Scientist: A phenylalanine on one of the target's strands marks this site, beside a run of alanines and a helix bearing hydrophobic side chains. The target is a NUDIX domain-containing protein from an unclassified Caballeronia.

Its sequence is MRVRATVLVVRHDAVLLVRQRGGPWYLPGGEVRHNELVMAAAIRELHEGTGAEASAAAFMWQHVSAQHLHHVFRVAIPADARLFTNPGQGVDEVRWVNIPLLHTMPVTPGTKAILARAAGINGSVGRAPPWANKGFGAGRPADF

The starting 64-residue minibinder is MKKYDKNSFAFKATKEQLKKYKKLLDKHGIAYGEMDLGDDTFLLFVFPKSKKQAKYLRFLIKNN

How do they meet?

Colleague: All structures and binding effects here come from computation, with nothing measured. The binder's first strand pairs with the target's strand through backbone hydrogen bonds to Ala57 and that phenylalanine, Phe59. Its other strands cover target Leu37, Ala40 and Ile43. Each step alters the best binder so far, the template.

Scientist: What about asparagine in place of Tyr4 and tyrosine in place of Leu43?

Colleague: Predicted binding is improved, and both enter the template. Loop position 4 makes no lasting contact either way. On the third strand, Tyr43 keeps leucine's packing on target Ile43, while also touching target Ala54 and hydrogen-bonding to its backbone. Binder Lys12 gains a salt bridge to target Glu53. Tyrosine's reach and hydroxyl probably help, though the replacements aren't separated.

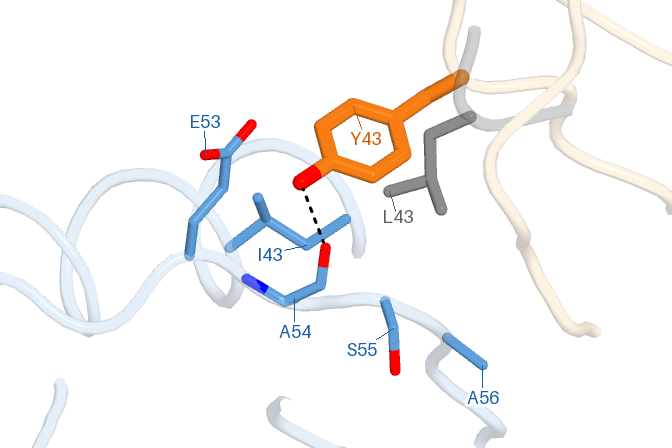
Tyrosine in place of Leu43 near target Ile43 and Ala54, with the old side chain gray, the new orange and target residues blue. In every panel, a dashed line is a polar contact in that particular model; the text follows the consensus of the predictions, so the two can differ.

Scientist: Next, tyrosine in place of Ser8, phenylalanine in place of Ala10 and isoleucine in place of Tyr43?

Colleague: That comes out far behind in the prediction, with no reliable binding arrangement. Ser8 and Ala10 supply backbone bonds to the target's strand. Large rings might obstruct that pairing, and isoleucine lacks Tyr43's hydroxyl.

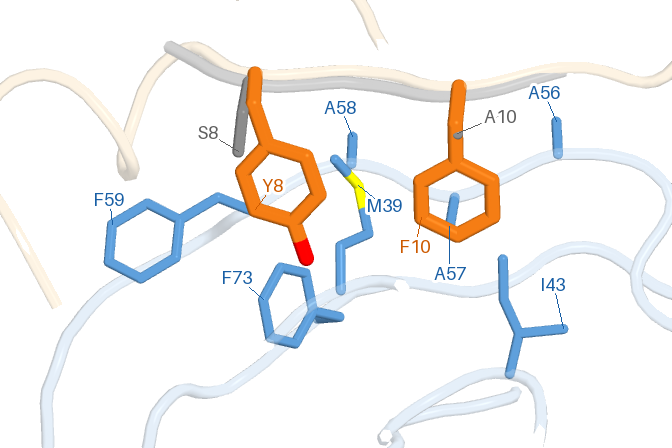
Phenylalanine in place of Ala10 and tyrosine in place of Ser8, overlaid near target Met39 and Phe59.

Scientist: And glutamine in place of Gly33?

Colleague: It comes out ahead in the prediction and is kept. Glycine offers the target nothing at this second-strand position, whereas glutamine rests against target Leu37, plausibly extending the covered surface. Binder Asp5 also settles against target Phe59 and Phe73.

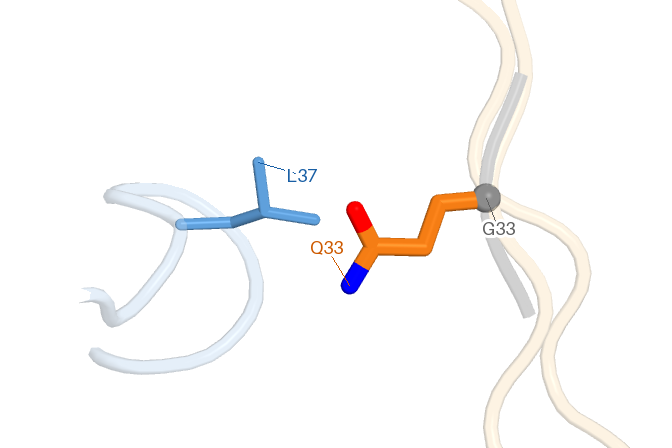
Glutamine in place of Gly33 beside target Leu37.

Scientist: Serine in place of Phe9, with histidine in place of Arg58?

Colleague: Predicted binding is reduced. Serine still touches target Ala58 from the first strand, but offers much less surface. In the binder's second helix, histidine loses arginine's contact with target Phe144. The binder shifts, and its Lys12 loses a backbone bond to target Ser55. Either replacement could be responsible.

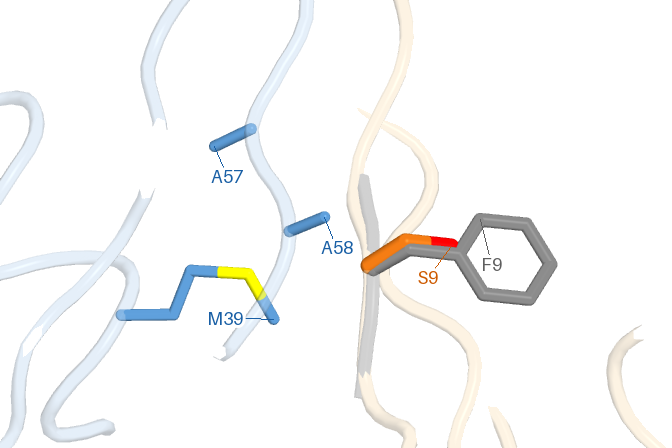
Serine in place of Phe9 near target Ala58.

Scientist: What of tyrosine in place of Leu37 and aspartate in place of Tyr43?

Colleague: The pair falls far behind in the prediction, without a dependable placement. Binder Leu37, on the second strand, only grazes target Glu53. Aspartate removes the ring covering target Ile43 and would bring negative charge near Glu53, a likely poor match.

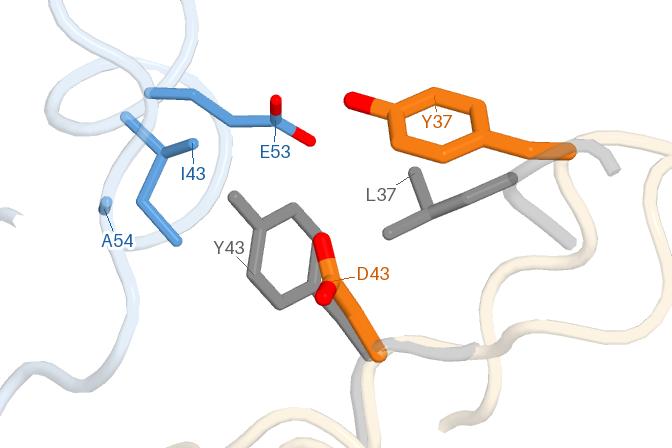
Aspartate in place of Tyr43 and tyrosine in place of Leu37, overlaid near target Ile43, Glu53 and Ala54.

Scientist: Leucine in place of Phe11?

Colleague: It comes out behind in the prediction. The first-strand phenylalanine only brushes target Ser55 and Ala56, while leucine touches target Phe144. Those contacts don't explain the loss; perhaps the ring supports the binder's own fold.

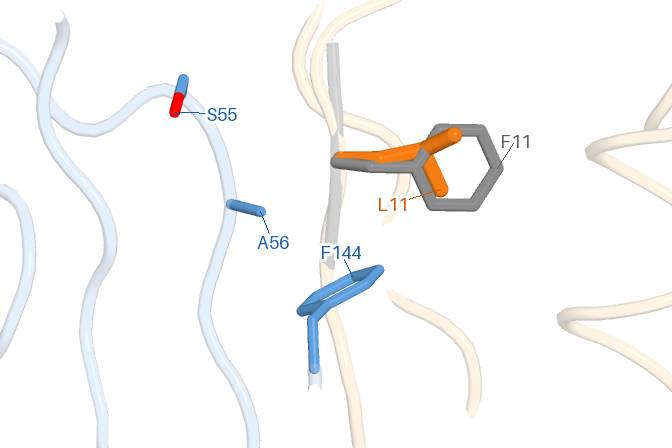
Leucine in place of Phe11, with target Ser55, Ala56 and Phe144.

Scientist: How does phenylalanine in place of Asn7 fare?

Colleague: Predicted binding is essentially unchanged, so the template stays. Either loop side chain merely skims target Phe59, so the ring adds little. Binder Asp5 loses its packing on target Phe59, His71 and Phe73, without evident cost.

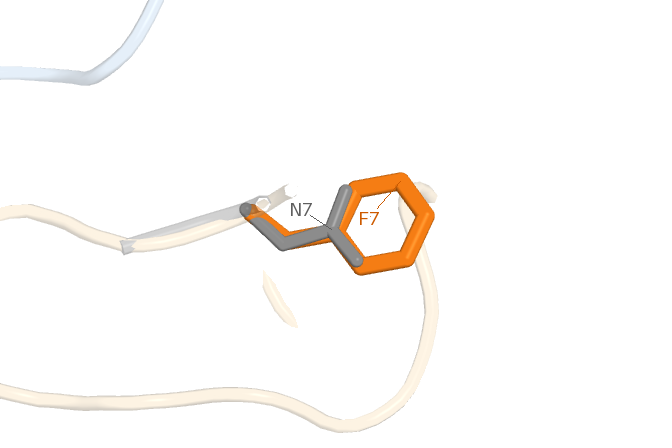
Phenylalanine in place of Asn7, with no target residue close enough to draw.

Scientist: Take tyrosine in place of Ser8, methionine in place of Tyr43 and tyrosine in place of Arg58.

Colleague: Predicted binding is greatly reduced. In a shifted arrangement, binder Tyr58 meets target Pro130, Trp131, Lys134 and Phe136. But Tyr8 touches target Met39 instead of bonding to Phe59, and Met43 retains target Ile43 while losing Ala54. The new contacts apparently cannot repay those losses.

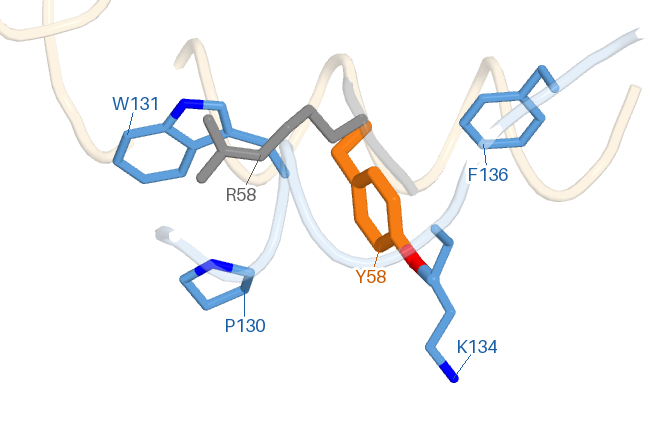
Tyrosine in place of Arg58 among target Pro130, Trp131, Lys134 and Phe136.

Scientist: Leucine in place of Phe9, together with arginine in place of Lys12?

Colleague: This lands far behind in the prediction. Leucine still touches target Ala58 and adds Phe144. Arginine preserves the salt bridge to target Glu53 and the backbone bond to Ser55. Yet the binder shifts, and its Asp5 leaves the target's rings. Shape may matter here as well as charge, but neither replacement is isolated.

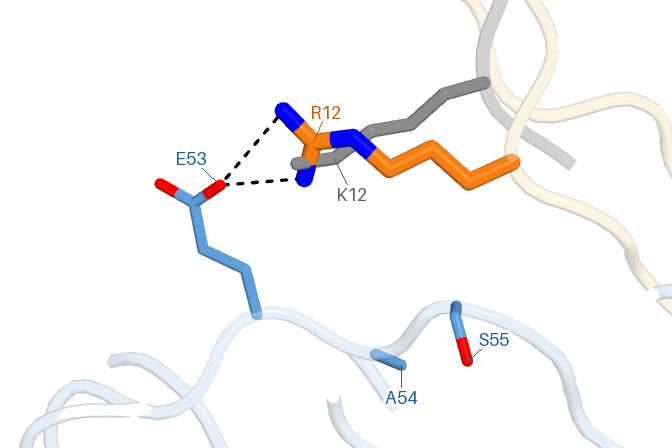
Arginine in place of Lys12 beside target Glu53 and Ser55.

Scientist: And glutamate in place of Lys12?

Colleague: Predicted binding is sharply reduced, and no convincing complex emerges. This first-strand position faces target Glu53, so reversing its charge presumably turns attraction into repulsion.

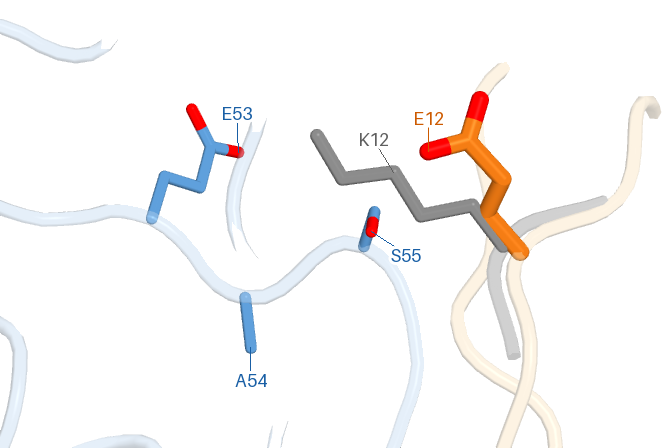
Glutamate in place of Lys12, overlaid near target Glu53 and Ser55.

Scientist: What about isoleucine in place of Asp5, glutamate in place of Lys19 and phenylalanine in place of Tyr21?

Colleague: Together they come out ahead in the prediction and join the template. Loop residue Ile5 gives up aspartate's hydrogen bond to target His71, but packs against Val38 as well as Phe59, His71 and Phe73. A hydrophobic side chain seems better suited to that largely nonpolar patch. The other replacements, in the first helix, have no steady target contact, though they could contribute indirectly.

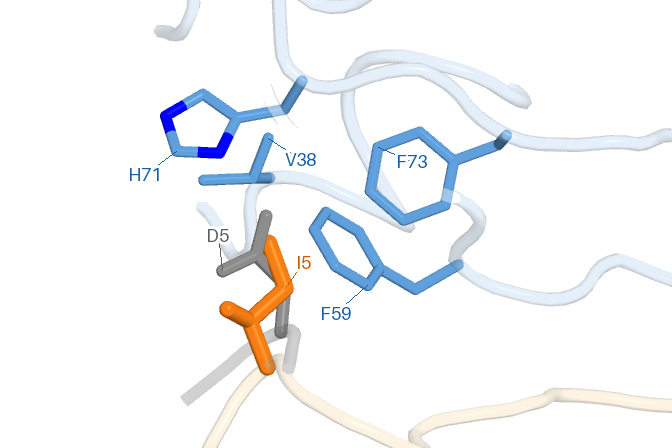
Isoleucine in place of Asp5 among target Val38, Phe59, His71 and Phe73.

Scientist: Glutamine in place of Lys3, leucine in place of Phe9 and valine in place of Ala10?

Colleague: Predicted binding is much reduced, leaving the binder's placement uncertain. Loop residue Lys3 has no steady target contact, so suspicion falls on the first strand. Leucine removes the ring over target Ala58, and branched valine may crowd the pairing at Ala57.

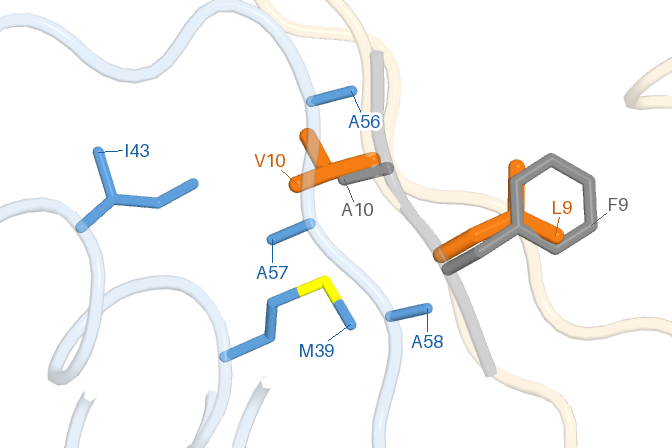
Valine in place of Ala10 and leucine in place of Phe9, near target Ala57 and Ala58.

Scientist: Arginine in place of Leu37?

Colleague: It comes out about level in the prediction and isn't kept. Where leucine has no lasting contact, arginine forms a salt bridge to target Glu53. However, the binder shifts and its Lys12 loses that same partner, so one bridge seems simply to replace another.

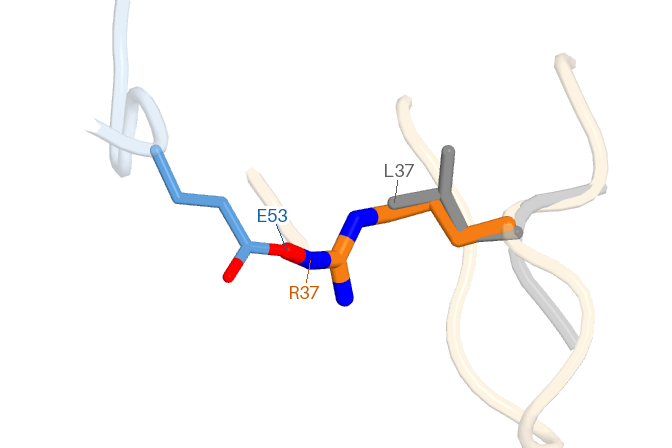
Arginine in place of Leu37 beside target Glu53.

Scientist: How about glutamine in place of Ser8?

Colleague: The prediction puts it far behind. This loop residue keeps its backbone bond to target Phe59 and adds contact with Met39, but the binder moves and its Ile5 loses target Val38. The longer side chain may not fit without displacing its neighbors.

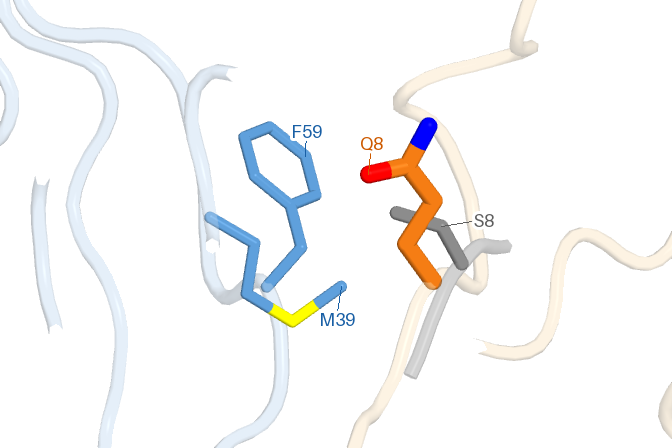
Glutamine in place of Ser8 near target Met39 and Phe59.

Scientist: Leucine in place of Phe9, asparagine in place of Lys12 and leucine in place of Phe45?

Colleague: Predicted binding is heavily reduced, with no trustworthy arrangement. Third-strand Phe45 covers target Leu37, Met39, Ala40 and Ile43. Shrinking it and Phe9 probably weakens the packing, while asparagine cannot form Lys12's salt bridge. Their separate shares are unknown.

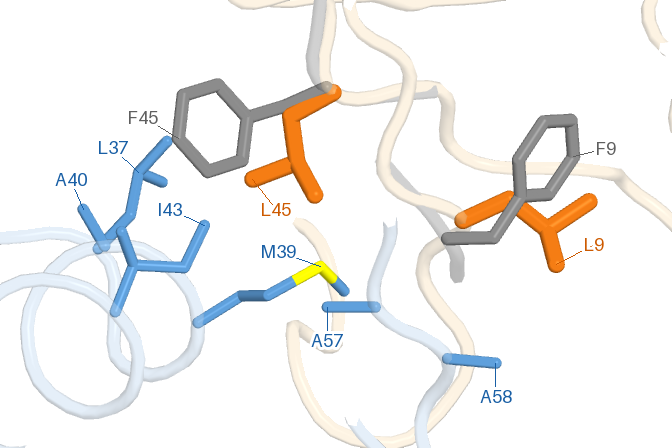
Leucine in place of Phe45 and Phe9, overlaid near target Leu37, Met39, Ile43 and Ala58.

Scientist: Threonine in place of Lys6, and histidine in place of both Phe9 and Phe11?

Colleague: That comes out behind in the prediction. Loop position 6 still grazes target Phe59, His9 still meets target Ala58, and His11 stays marginal to the interface. The contacts offer no explanation, though more polar rings may pack less favorably.

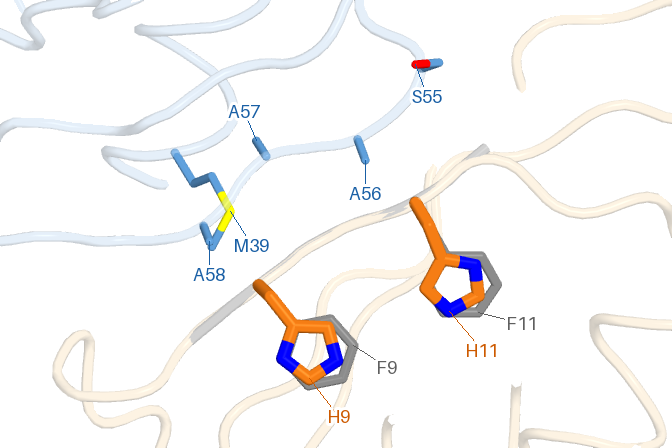
Histidine in place of Phe9 and Phe11, along target Ser55 to Ala58.

Scientist: Isoleucine in place of Lys3, with valine in place of Tyr43?

Colleague: Predicted binding is reduced by a wide margin, and the binder has no well-defined position. With Lys3 making no steady contact, the likelier cause is valine, which has neither tyrosine's reach nor its hydroxyl for the backbone of target Ala54.

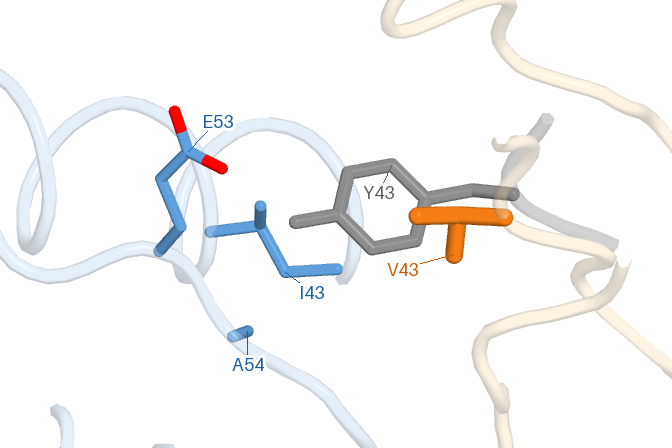
Valine in place of Tyr43, overlaid near target Ile43 and Ala54.

Scientist: And histidine in place of Ser8?

Colleague: It ends up far behind in the prediction. The backbone bond to target Phe59 survives, but binder Ile5 loses target Val38, His71 and Phe73. As with glutamine, extra bulk seems to disturb the loop.

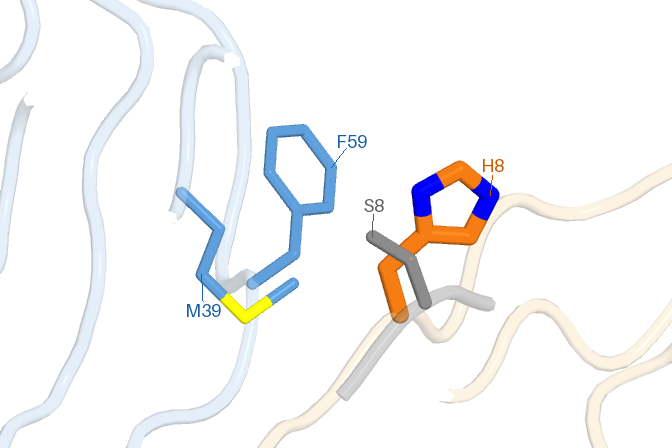
Histidine in place of Ser8 near target Met39 and Phe59.

Scientist: Which design is best overall?

Colleague: The template carrying Asn4, Ile5, Glu19, Phe21, Gln33 and Tyr43. It comes out far ahead of the start in the prediction, with a confidently modelled interface.

Its sequence is MKKNIKNSFAFKATKEQLEKFKKLLDKHGIAYQEMDLGDDTFYLFVFPKSKKQAKYLRFLIKNN

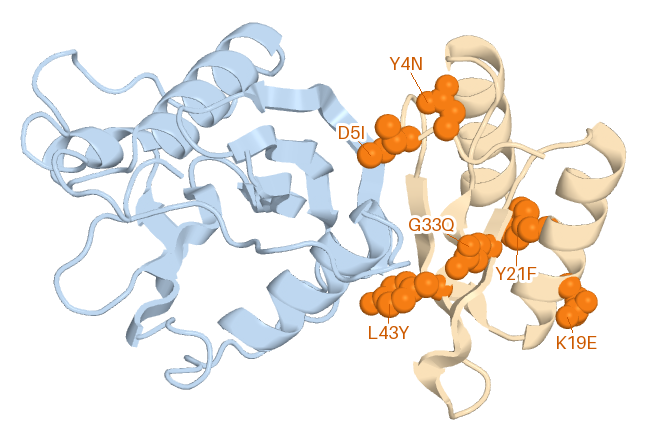
The final complex, with the target pale blue, the binder pale orange and side chains that differ from the start as orange spheres.

Scientist: So what does this target want from a binder?

Colleague: The predictions favor backbone pairing from binder positions 8, 10 and 12 to target Phe59, Ala57 and Ser55, with small serine at 8, probably alanine at 10, and lysine at 12 facing target Glu53. Around that, they favor Gln33 against target Leu37 and retaining binder Phe11. On evidence from combined replacements, they also favor hydrophobic Ile5 against the target's rings, Phe9 over target Ala58, Phe45 on the target's helix, and Tyr43 reaching the backbone of target Ala54. They argue against bulk at binder position 8, negative charge near target Glu53, and shrinking the interface's aromatic side chains, even when a variant picks up contacts elsewhere.